The target is a glutathione S-transferase related protein.

Target sequence: MELFGSYTSPFVRHCRIALLETKTKFSFTETDFETSAKLSPAKKVPFLHHNDLRLHDSTSILKYVRDKADERFFADVKDFDQYCLVNTAMDSAINVFLLEREGVTADSVKYVKRQQQRINDILQLMEDKEHAVAYEGPHPFSDGELRLGCFLSWGLFRERFNLDKYPRLQAFVDKLNDYPYFADTDPNRS

Starting binder: MSKEELIEYGREVLEEHRRRHPDSDSPAAARLESYLNELAASGDSDGDAELIDKIYDGIDFFEI

Folding the sequences together gives this model.
């Protein structure tokens, strides 16, 4: 089983955590845009190869890894909805980041401004929720919580936002940083 | 940014990556380094445009 990705992508980090949690034997290959464009129609990371199987999205990879380990992918529909909202914020944040590097900004482009407003509204909604509450599963955090943690950690690392207005999200990230598989995959760890 | 500045920036990105992941065998890092070395050796500004585009893509990937 071969996972293709980067050390800093929050999508890739979630897949790495799931592979570690399930004790799945895998190799990790750090790729680039040139290689990902050749090997995946999505032209992004992560993607996964296992025998003849080719998976092109972190969500399908997570489902495959959880199913193969006989583990539940989401705690409930609310956990799944959280995952989907956070996934939407992550996609917007990556697109804003890449657009900014080409001179396309929220100050000059209404669509980019709407993407940033979406990210801010999702962060506020996540602040208003309770996280790391009693979860009946094989691991300390659900996949909705791991997706949120990966997003928050990435946003802090790349200085896309801070958590000064979000003390509950800061406390949640601090709790995740004590989790060995989250700590071991931290993009800021030297 | 000038050709020289881009090469310096790309090399700094690779140095930081290698510091964070000293045990990683990275085909992506090797490819970016190869492009940077090729640009540094190039005297042909007309041929540089495609190479510069690949270098920016390589840098952007590491900086996500």
């Amino acid at each position: 089983m071969e996972l293709f990705g980067s050390y800093t992508s929050p999508f890739v980090r979630h897949c790495r955590i799931a592979l570690l949690e399930t004790k799945t034997k895998f190799s990790f290959t750090e790729t680039d845009f040139e290689t990902s464009a050749k090997l995946s129609p999505a032209k992004k990371v992560p993607f996964l190869h296992h025998n003849d199987l080719r998976l092109h999205d972190s969500t399908s990879i997570l489902k495959y890894v959880r199913d193969k380990a006989d583990e539940r992918f989401f705690a409930d529909v609310k956990d799944f909805d959280q995952y989907c909202l956070v996934n939407t914020a992550m996609d917007s944040a990556i697109n804003v980041f890449l657009l900014e590097r080409e001179g396309v900004t929220a100050d000059s482009v209404k669509y980019v401004k709407r993407q940033q407003q979406r990210i801010n509204d999702i962060l506020q909604l996540m602040e208003d929720k309770e996280h790391a509450v009693a979860y009946e599963g094989p691991h300390p955090f659900s996949d909705g919580e791991l997706r949120l943690g990966c997003f928050l950690s990435w946003g802090l690392f790349r200085e896309r936002f801070n958590l000064d207005k979000y003390p509950r999200l800061q406390a949640f990230v601090d709790k995740l940083n004590d989790y060995p598989y989250f700590a071991d995959t931290d993009p800021n760890r030297s | 940014m000038s050709k020289e500045e881009l090469i310096e920036y790309g090399r700094e990105v690779l140095e930081e990556h290698r510091r964070r992941h000293p045990d990683s065998d990275s085909p992506a890092a090797a490819r970016l380094e190869s492009y940077l070395n090729e640009l540094a050796a190039s005297g042909d500004s007309d041929g540089d445009a495609e190479l510069i585009d690949k270098i920016y893509d390589g840098i952007d990937f590491f900086e996500i």

Every structure and outcome here reflects how a computational prediction saw the interface, and none was measured in a lab.

## Candidate 1: D60P/F61V

The first candidate examined was D60P/F61V, in the binder's third helix. Predicted binding was diminished relative to the starting design, which remained the baseline.

D60 had formed a salt bridge with target R101, whereas proline only touched target F33. The F61 ring had rested against target S6, T31, D32, F33 and V45, and the smaller valine no longer reached F33 or V45. The binder's terminal I64 also lost contact with target F97 and its backbone hydrogen bond to target R158. Lost charge pairing, reduced packing and proline's strain on a helix could all have contributed.

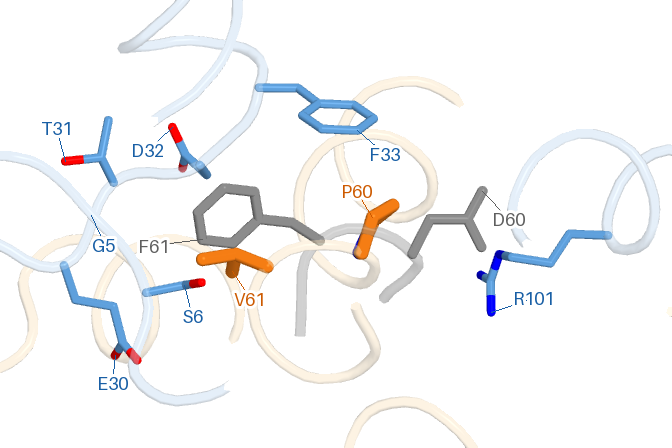
D60P/F61V near target T31, D32, F33 and R101, with old side chains in gray, new ones in orange and target residues in blue. Here and below, any dashes link polar atoms that lie close in one sampled model; only those that persist from model to model count as bonds in the text.

## Candidate 2: S26E/I64L

Applied to this binder, S26E/I64L was predicted to be detrimental to binding, and it was dropped.

S26, in the loop before the second helix, had hydrogen-bonded to target E30. Glutamate lost that bond and put like charges side by side. At the C-terminus, leucine kept the backbone hydrogen bonds to target W154 and R158 and still touched target F97, but traded target F33 and L98 for I94. Either charge repulsion or the altered hydrophobic fit may have been responsible.

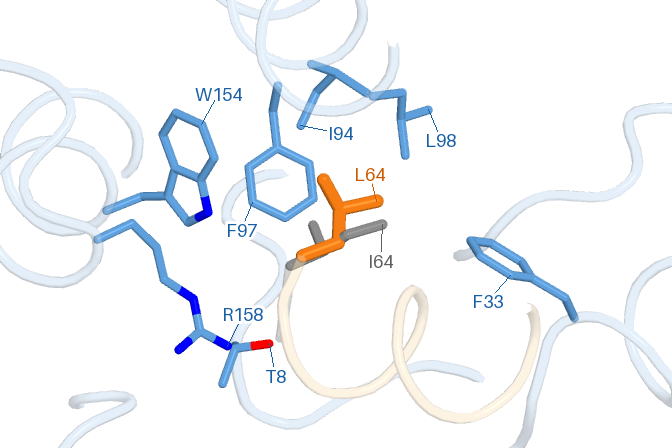
I64L among target F33, I94, F97, L98, W154 and R158.

## Candidate 3: A28V

With A28V in place, the target was predicted to be engaged less well than by the baseline, which stayed.

A28, early in the second helix, had nestled against target E30, T31 and D32. The valine variant could not be placed reliably, so its contacts are unknown. My guess is that a side chain branching right next to the backbone suited this close approach poorly.

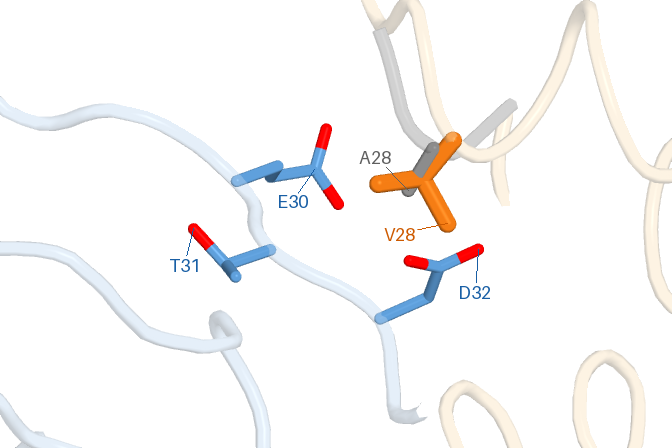
A28V beside target E30, T31 and D32.

## Candidate 4: R31Q

The way I read the prediction, R31Q was a non-event for binding, and it was not adopted.

From the second helix, R31 had lain against target D32 and E34, forming a salt bridge with D32 and a hydrogen bond to target T35. Glutamine only grazed D32. However, binder K54 picked up a salt bridge with target E34, and binder A28 gained a backbone hydrogen bond with target E30. These may have made up for the arginine.

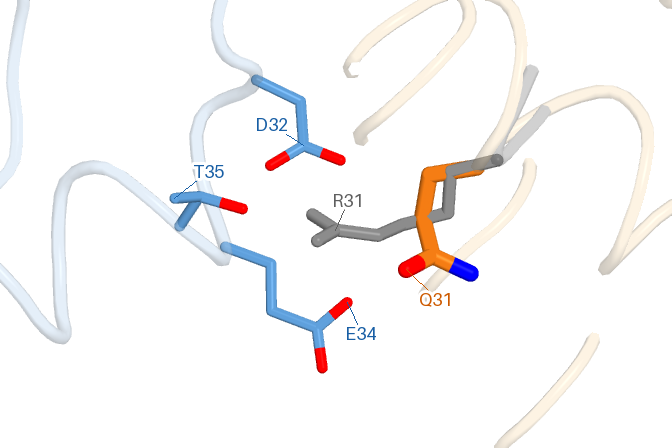
R31Q facing target D32, E34 and T35.

## Candidate 5: Y9F/A28P

Here's the takeaway for Y9F/A28P: predicted binding improved, and this became the baseline.

Position 9, in the first helix, hardly reached target R101 with either ring. P28 touched target E30, T31 and D32, just as alanine had, so the contacts don't explain the gain. Proline is often comfortable in a helix's first turn and may have stiffened the backbone there, but neither mutation was tested alone.

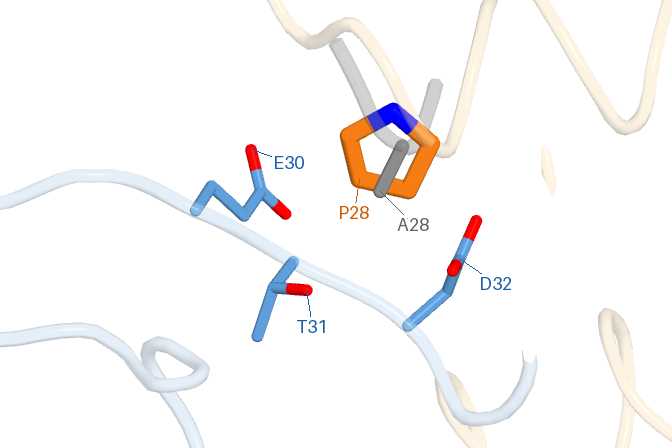
A28P next to target E30, T31 and D32.

## Candidate 6: R19T/R20Q

With R19T/R20Q in place, the binder appeared to underperform the baseline in the prediction, so both arginines stayed.

These positions lie late in the first helix. R19 had only brushed target S190, and threonine made no lasting contact. R20 had leaned on target F157 and N188 and hydrogen-bonded to N188, including its backbone. The shorter glutamine managed only a faint contact with target R189. That makes position 20 the likelier cause, though threonine is also a poorer helix former.

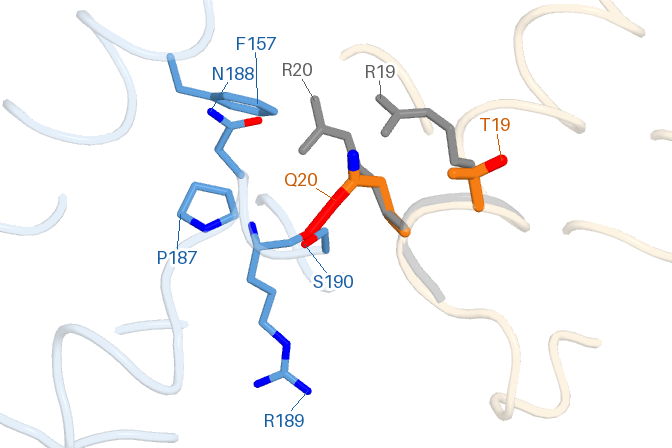
R19T/R20Q near target F157, P187, N188, R189 and S190.

## Candidate 7: F62H

Next, F62H was examined. Predicted binding was greatly diminished, and phenylalanine was retained.

In the baseline, this third-helix residue's one steady contact was a backbone hydrogen bond to target R158, which histidine could in principle also make. The variant had no trustworthy placement, so contacts don't account for the drop. Perhaps the larger, nonpolar ring helped hold the binder's C-terminal end in position.

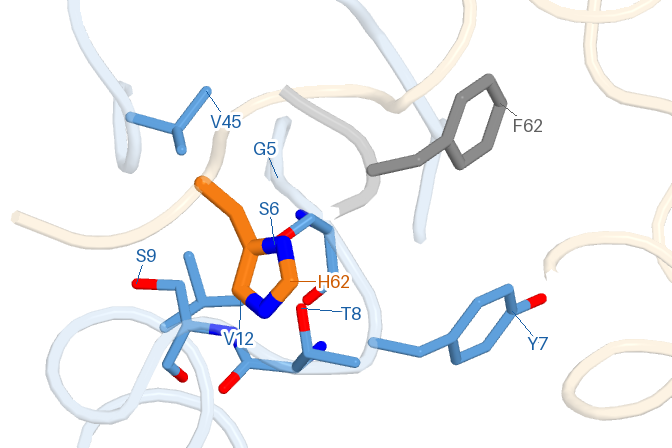
F62H, laid onto the earlier design's pose, near target S6, Y7, T8, V12 and V45.

## Candidate 8: I59V/I64V

Applied to the baseline, I59V/I64V was predicted to be strongly detrimental, and it was discarded.

Position 59, in the third helix, was at the very edge of contact with target R101 before and after. I64 had fitted among target F33, I94, F97 and L98. Valine lost F33 and the backbone hydrogen bond to target R158, while binder S24 lost its hydrogen bond to target Y7. Both substitutes tried at position 64 missed F33, suggesting that isoleucine's length and branching mattered, though each came with a second mutation.

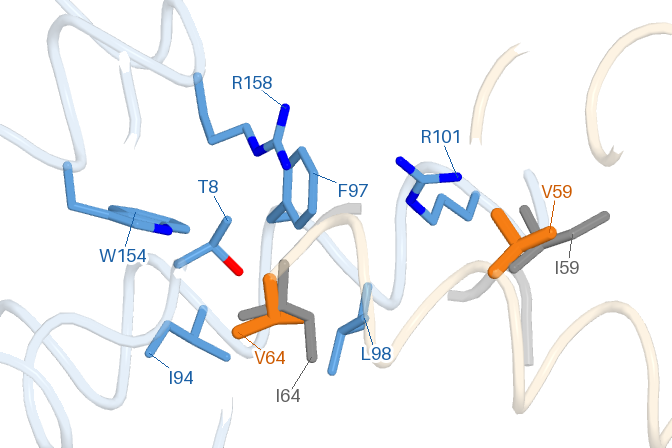
I59V/I64V with target I94, F97, L98, R101, W154 and R158.

## Candidate 9: D60F/F61M

With D60F/F61M in place, modelled engagement of the target was far worse than with the baseline, and the pair was rejected.

F60 touched target F33, L98 and R101 but could not keep aspartate's salt bridge to R101, although binder E63 formed one. M61 retained phenylalanine's partners except target F33, and binder I64 slipped off target F97. Adding hydrophobic bulk apparently did not compensate for disturbing the original arrangement.

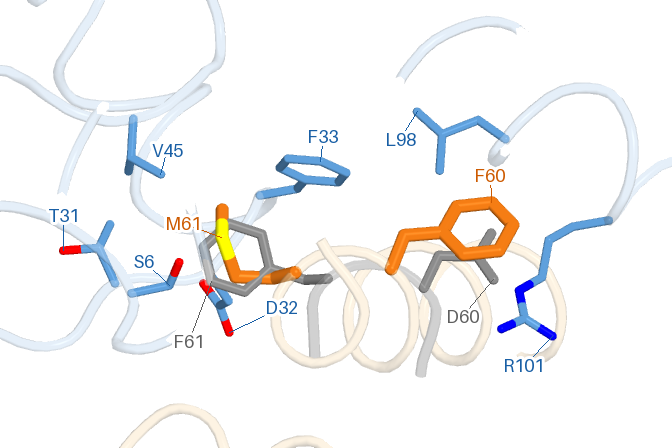
D60F/F61M among target S6, T31, D32, F33, V45, L98 and R101.

## Candidate 10: H21F/E63L

As I see it, H21F/E63L was a predicted gain for binding, and both mutations joined the baseline.

In the loop after the first helix, H21 had touched only target Y7, while phenylalanine also reached target T8 and R189. Nearby, binder S24 gained contact with target Y7 and a hydrogen bond to target E30. In the third helix, L63 moved from glutamate's partner, target R101, onto target F97 and kept the backbone hydrogen bond to target R158. Both mutations put nonpolar side chains against aromatic ones, a plausible benefit, but their shares can't be separated.

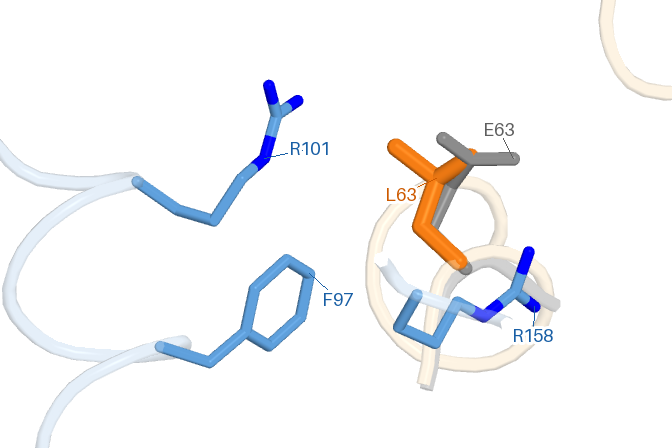
E63L beside target F97, R101 and R158.

## Candidate 11: E8A

The takeaway for E8A was that predicted binding held steady, so the baseline kept its glutamate.

Neither residue at this first-helix position had a persistent contact with the target. Alanine suits a helix, and the lost charge had no target partner, so the indifference made sense.

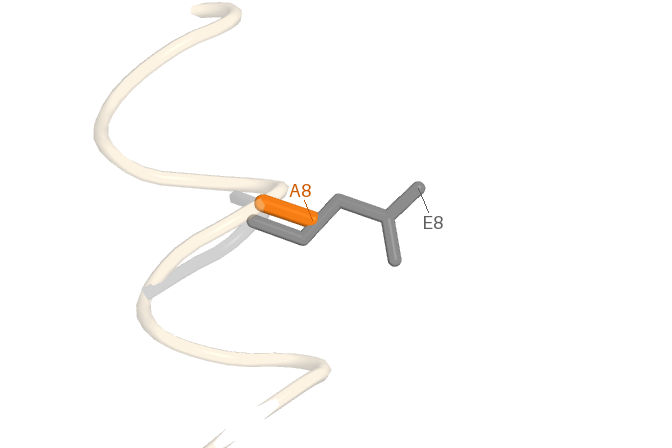
E8A, with no target residue close enough to be drawn.

## Candidate 12: F61L

With F61L in place, the binder was predicted to fall far short of the baseline, and F61 stayed.

Leucine held on to target D32 and F33 but gave up target S6, T31 and V45. Binder I64 also lost target I94. With no accompanying mutation, this showed that hydrophobicity alone was not enough to stand in for phenylalanine in the prediction.

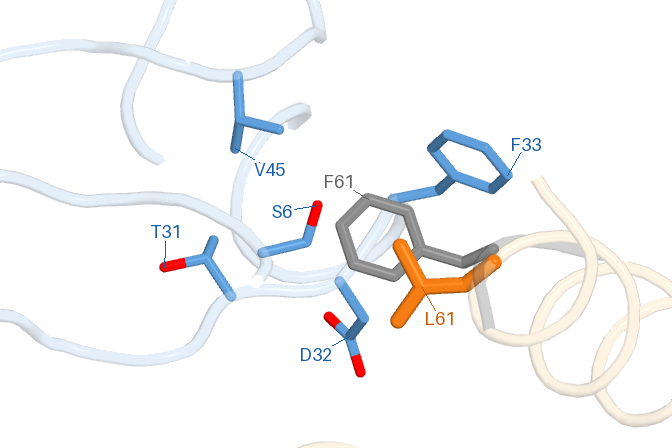
F61L against target S6, T31, D32, F33 and V45.

## Candidate 13: F9M/F61N

Here F9M/F61N was examined. Predicted binding was essentially unaffected, and the baseline stood.

M9 skimmed target R101, as phenylalanine had. N61 touched only target D32, giving up even more than leucine did. The contacts don't explain why this was tolerated. F9M may have compensated, or a small polar residue may have been easier to accommodate than an ill-fitting nonpolar one. Either way, lost packing at position 61 did not reliably forecast the outcome.

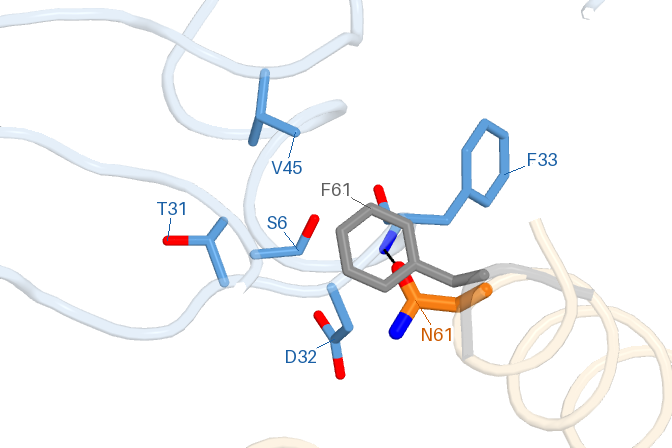
F61N near target S6, T31, D32, F33 and V45.

## Candidate 14: S26R/P28N

Applied to this binder, S26R/P28N was predicted to be severely detrimental, and it was set aside.

S26 had hydrogen-bonded to target E30, and P28 had sat against target E30, T31 and D32. No dependable binding arrangement emerged for the variant. Arginine might seem a natural partner for E30, but this turn into the second helix may have needed compact side chains, which would also fit the S26E and A28V results.

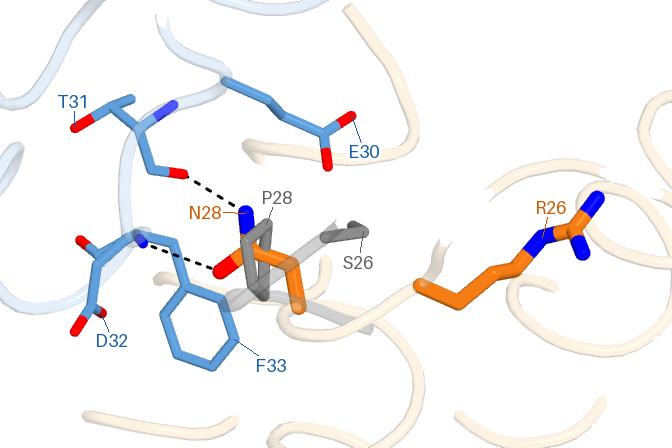
S26R/P28N near target E30, T31, D32 and F33.

## Candidate 15: Y56Q

With Y56Q in place, the target was predicted to be engaged better than by the baseline, and the mutation was carried forward.

Neither tyrosine nor glutamine at this third-helix position touched the target consistently, so contacts offer no explanation. Glutamine favors helices, and it may have helped indirectly by steadying the one that carries binder residues 60 to 63.

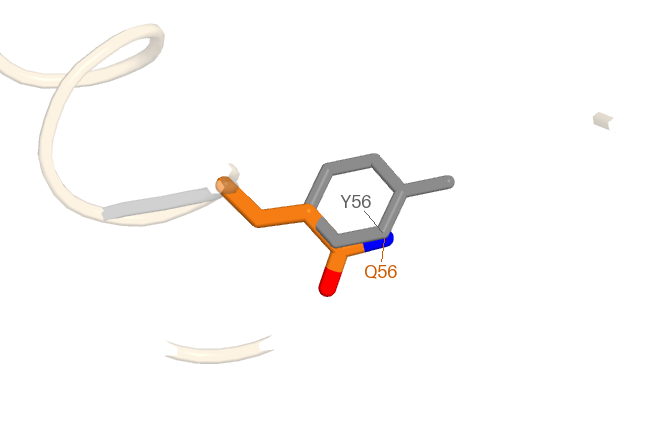
Y56Q, with no target residue near enough to be shown.

## Candidate 16: G58M

The way I see it, G58M was a loss for predicted binding, so glycine stayed.

G58, in the third helix, had no regular target partner. Methionine reached target D32, and binder D60 gained contact with target L98, but binder R31 no longer lay against target E34. A long nonpolar side chain offers an aspartate little and may have crowded that acidic patch.

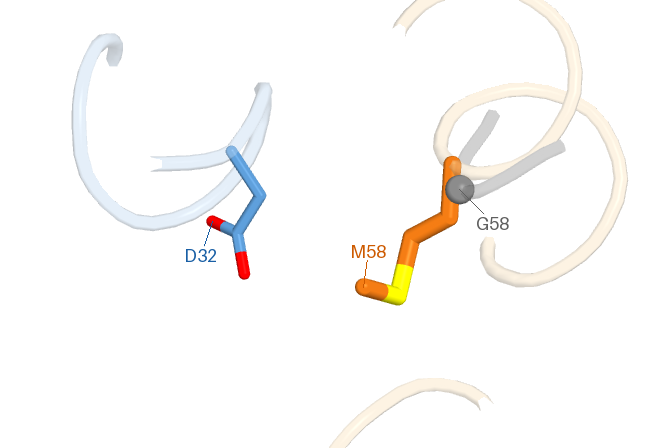
G58M next to target D32.

## Candidate 17: A29V/G58M

The takeaway for A29V/G58M was that predicted binding deteriorated sharply, leaving the baseline unchanged.

Neither A29, in the second helix, nor G58 had made steady target contacts, and the variant's position on the target was too uncertain to interpret. Since G58M alone was less costly, A29V seems to have added harm, perhaps by distorting the helix next to binder P28.

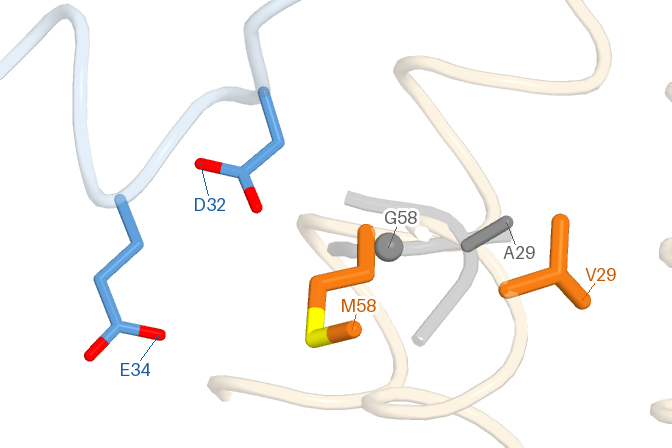
A29V/G58M, laid onto the earlier design's pose, near target D32 and E34.

## Overall

The best design was candidate 15, carrying Y9F/H21F/A28P/Y56Q/E63L. It was predicted to bind far better than the starting design, with a confidently modelled interface.

Final binder: MSKEELIEFGREVLEEHRRRFPDSDSPPAARLESYLNELAASGDSDGDAELIDKIQDGIDFFLI

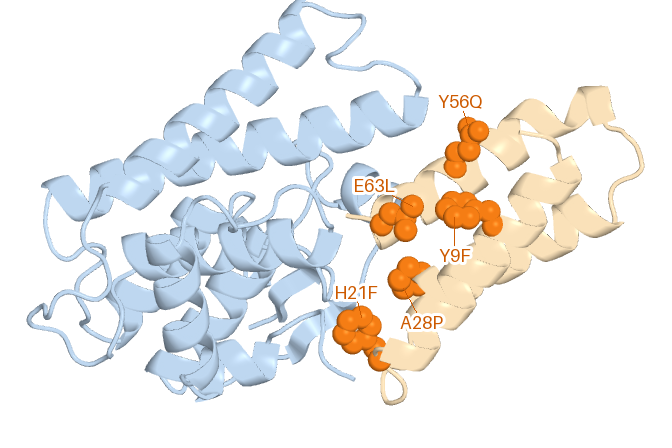
The whole final complex, with the target in pale blue, the binder in pale orange and side chains that differ from the start as orange spheres.

The predictions favored a largely hydrophobic binder C-terminus. I64 fitted against target F33, I94, F97 and L98, L63 met target F97, and the backbone of this end hydrogen-bonded to target W154 and R158. Binder D60 supplied a negative charge for target R101. Phenylalanine was preferred over histidine at binder position 62 and was the safest choice at 61, although asparagine was tolerated there alongside F9M.

Along target E30 to D32, the favored binder residues were compact: serine at 26 to hydrogen-bond with E30, helped by H17 and S24, and proline at 28. Binder R31 paired with target D32 and E34 but appeared replaceable. The best design also had a long hydrogen-bond donor, R20, reaching target P187 and N188, and an aromatic F21 against target Y7 and T8. Off the interface, glutamine was favored over tyrosine at binder position 56.

The predictions argued against valine at binder position 28, methionine at 58, leucine at 61 and histidine at 62. Less directly, since these came in pairs, they discouraged long charged residues at 26, valine at 29, and replacing binder R20, D60 or I64.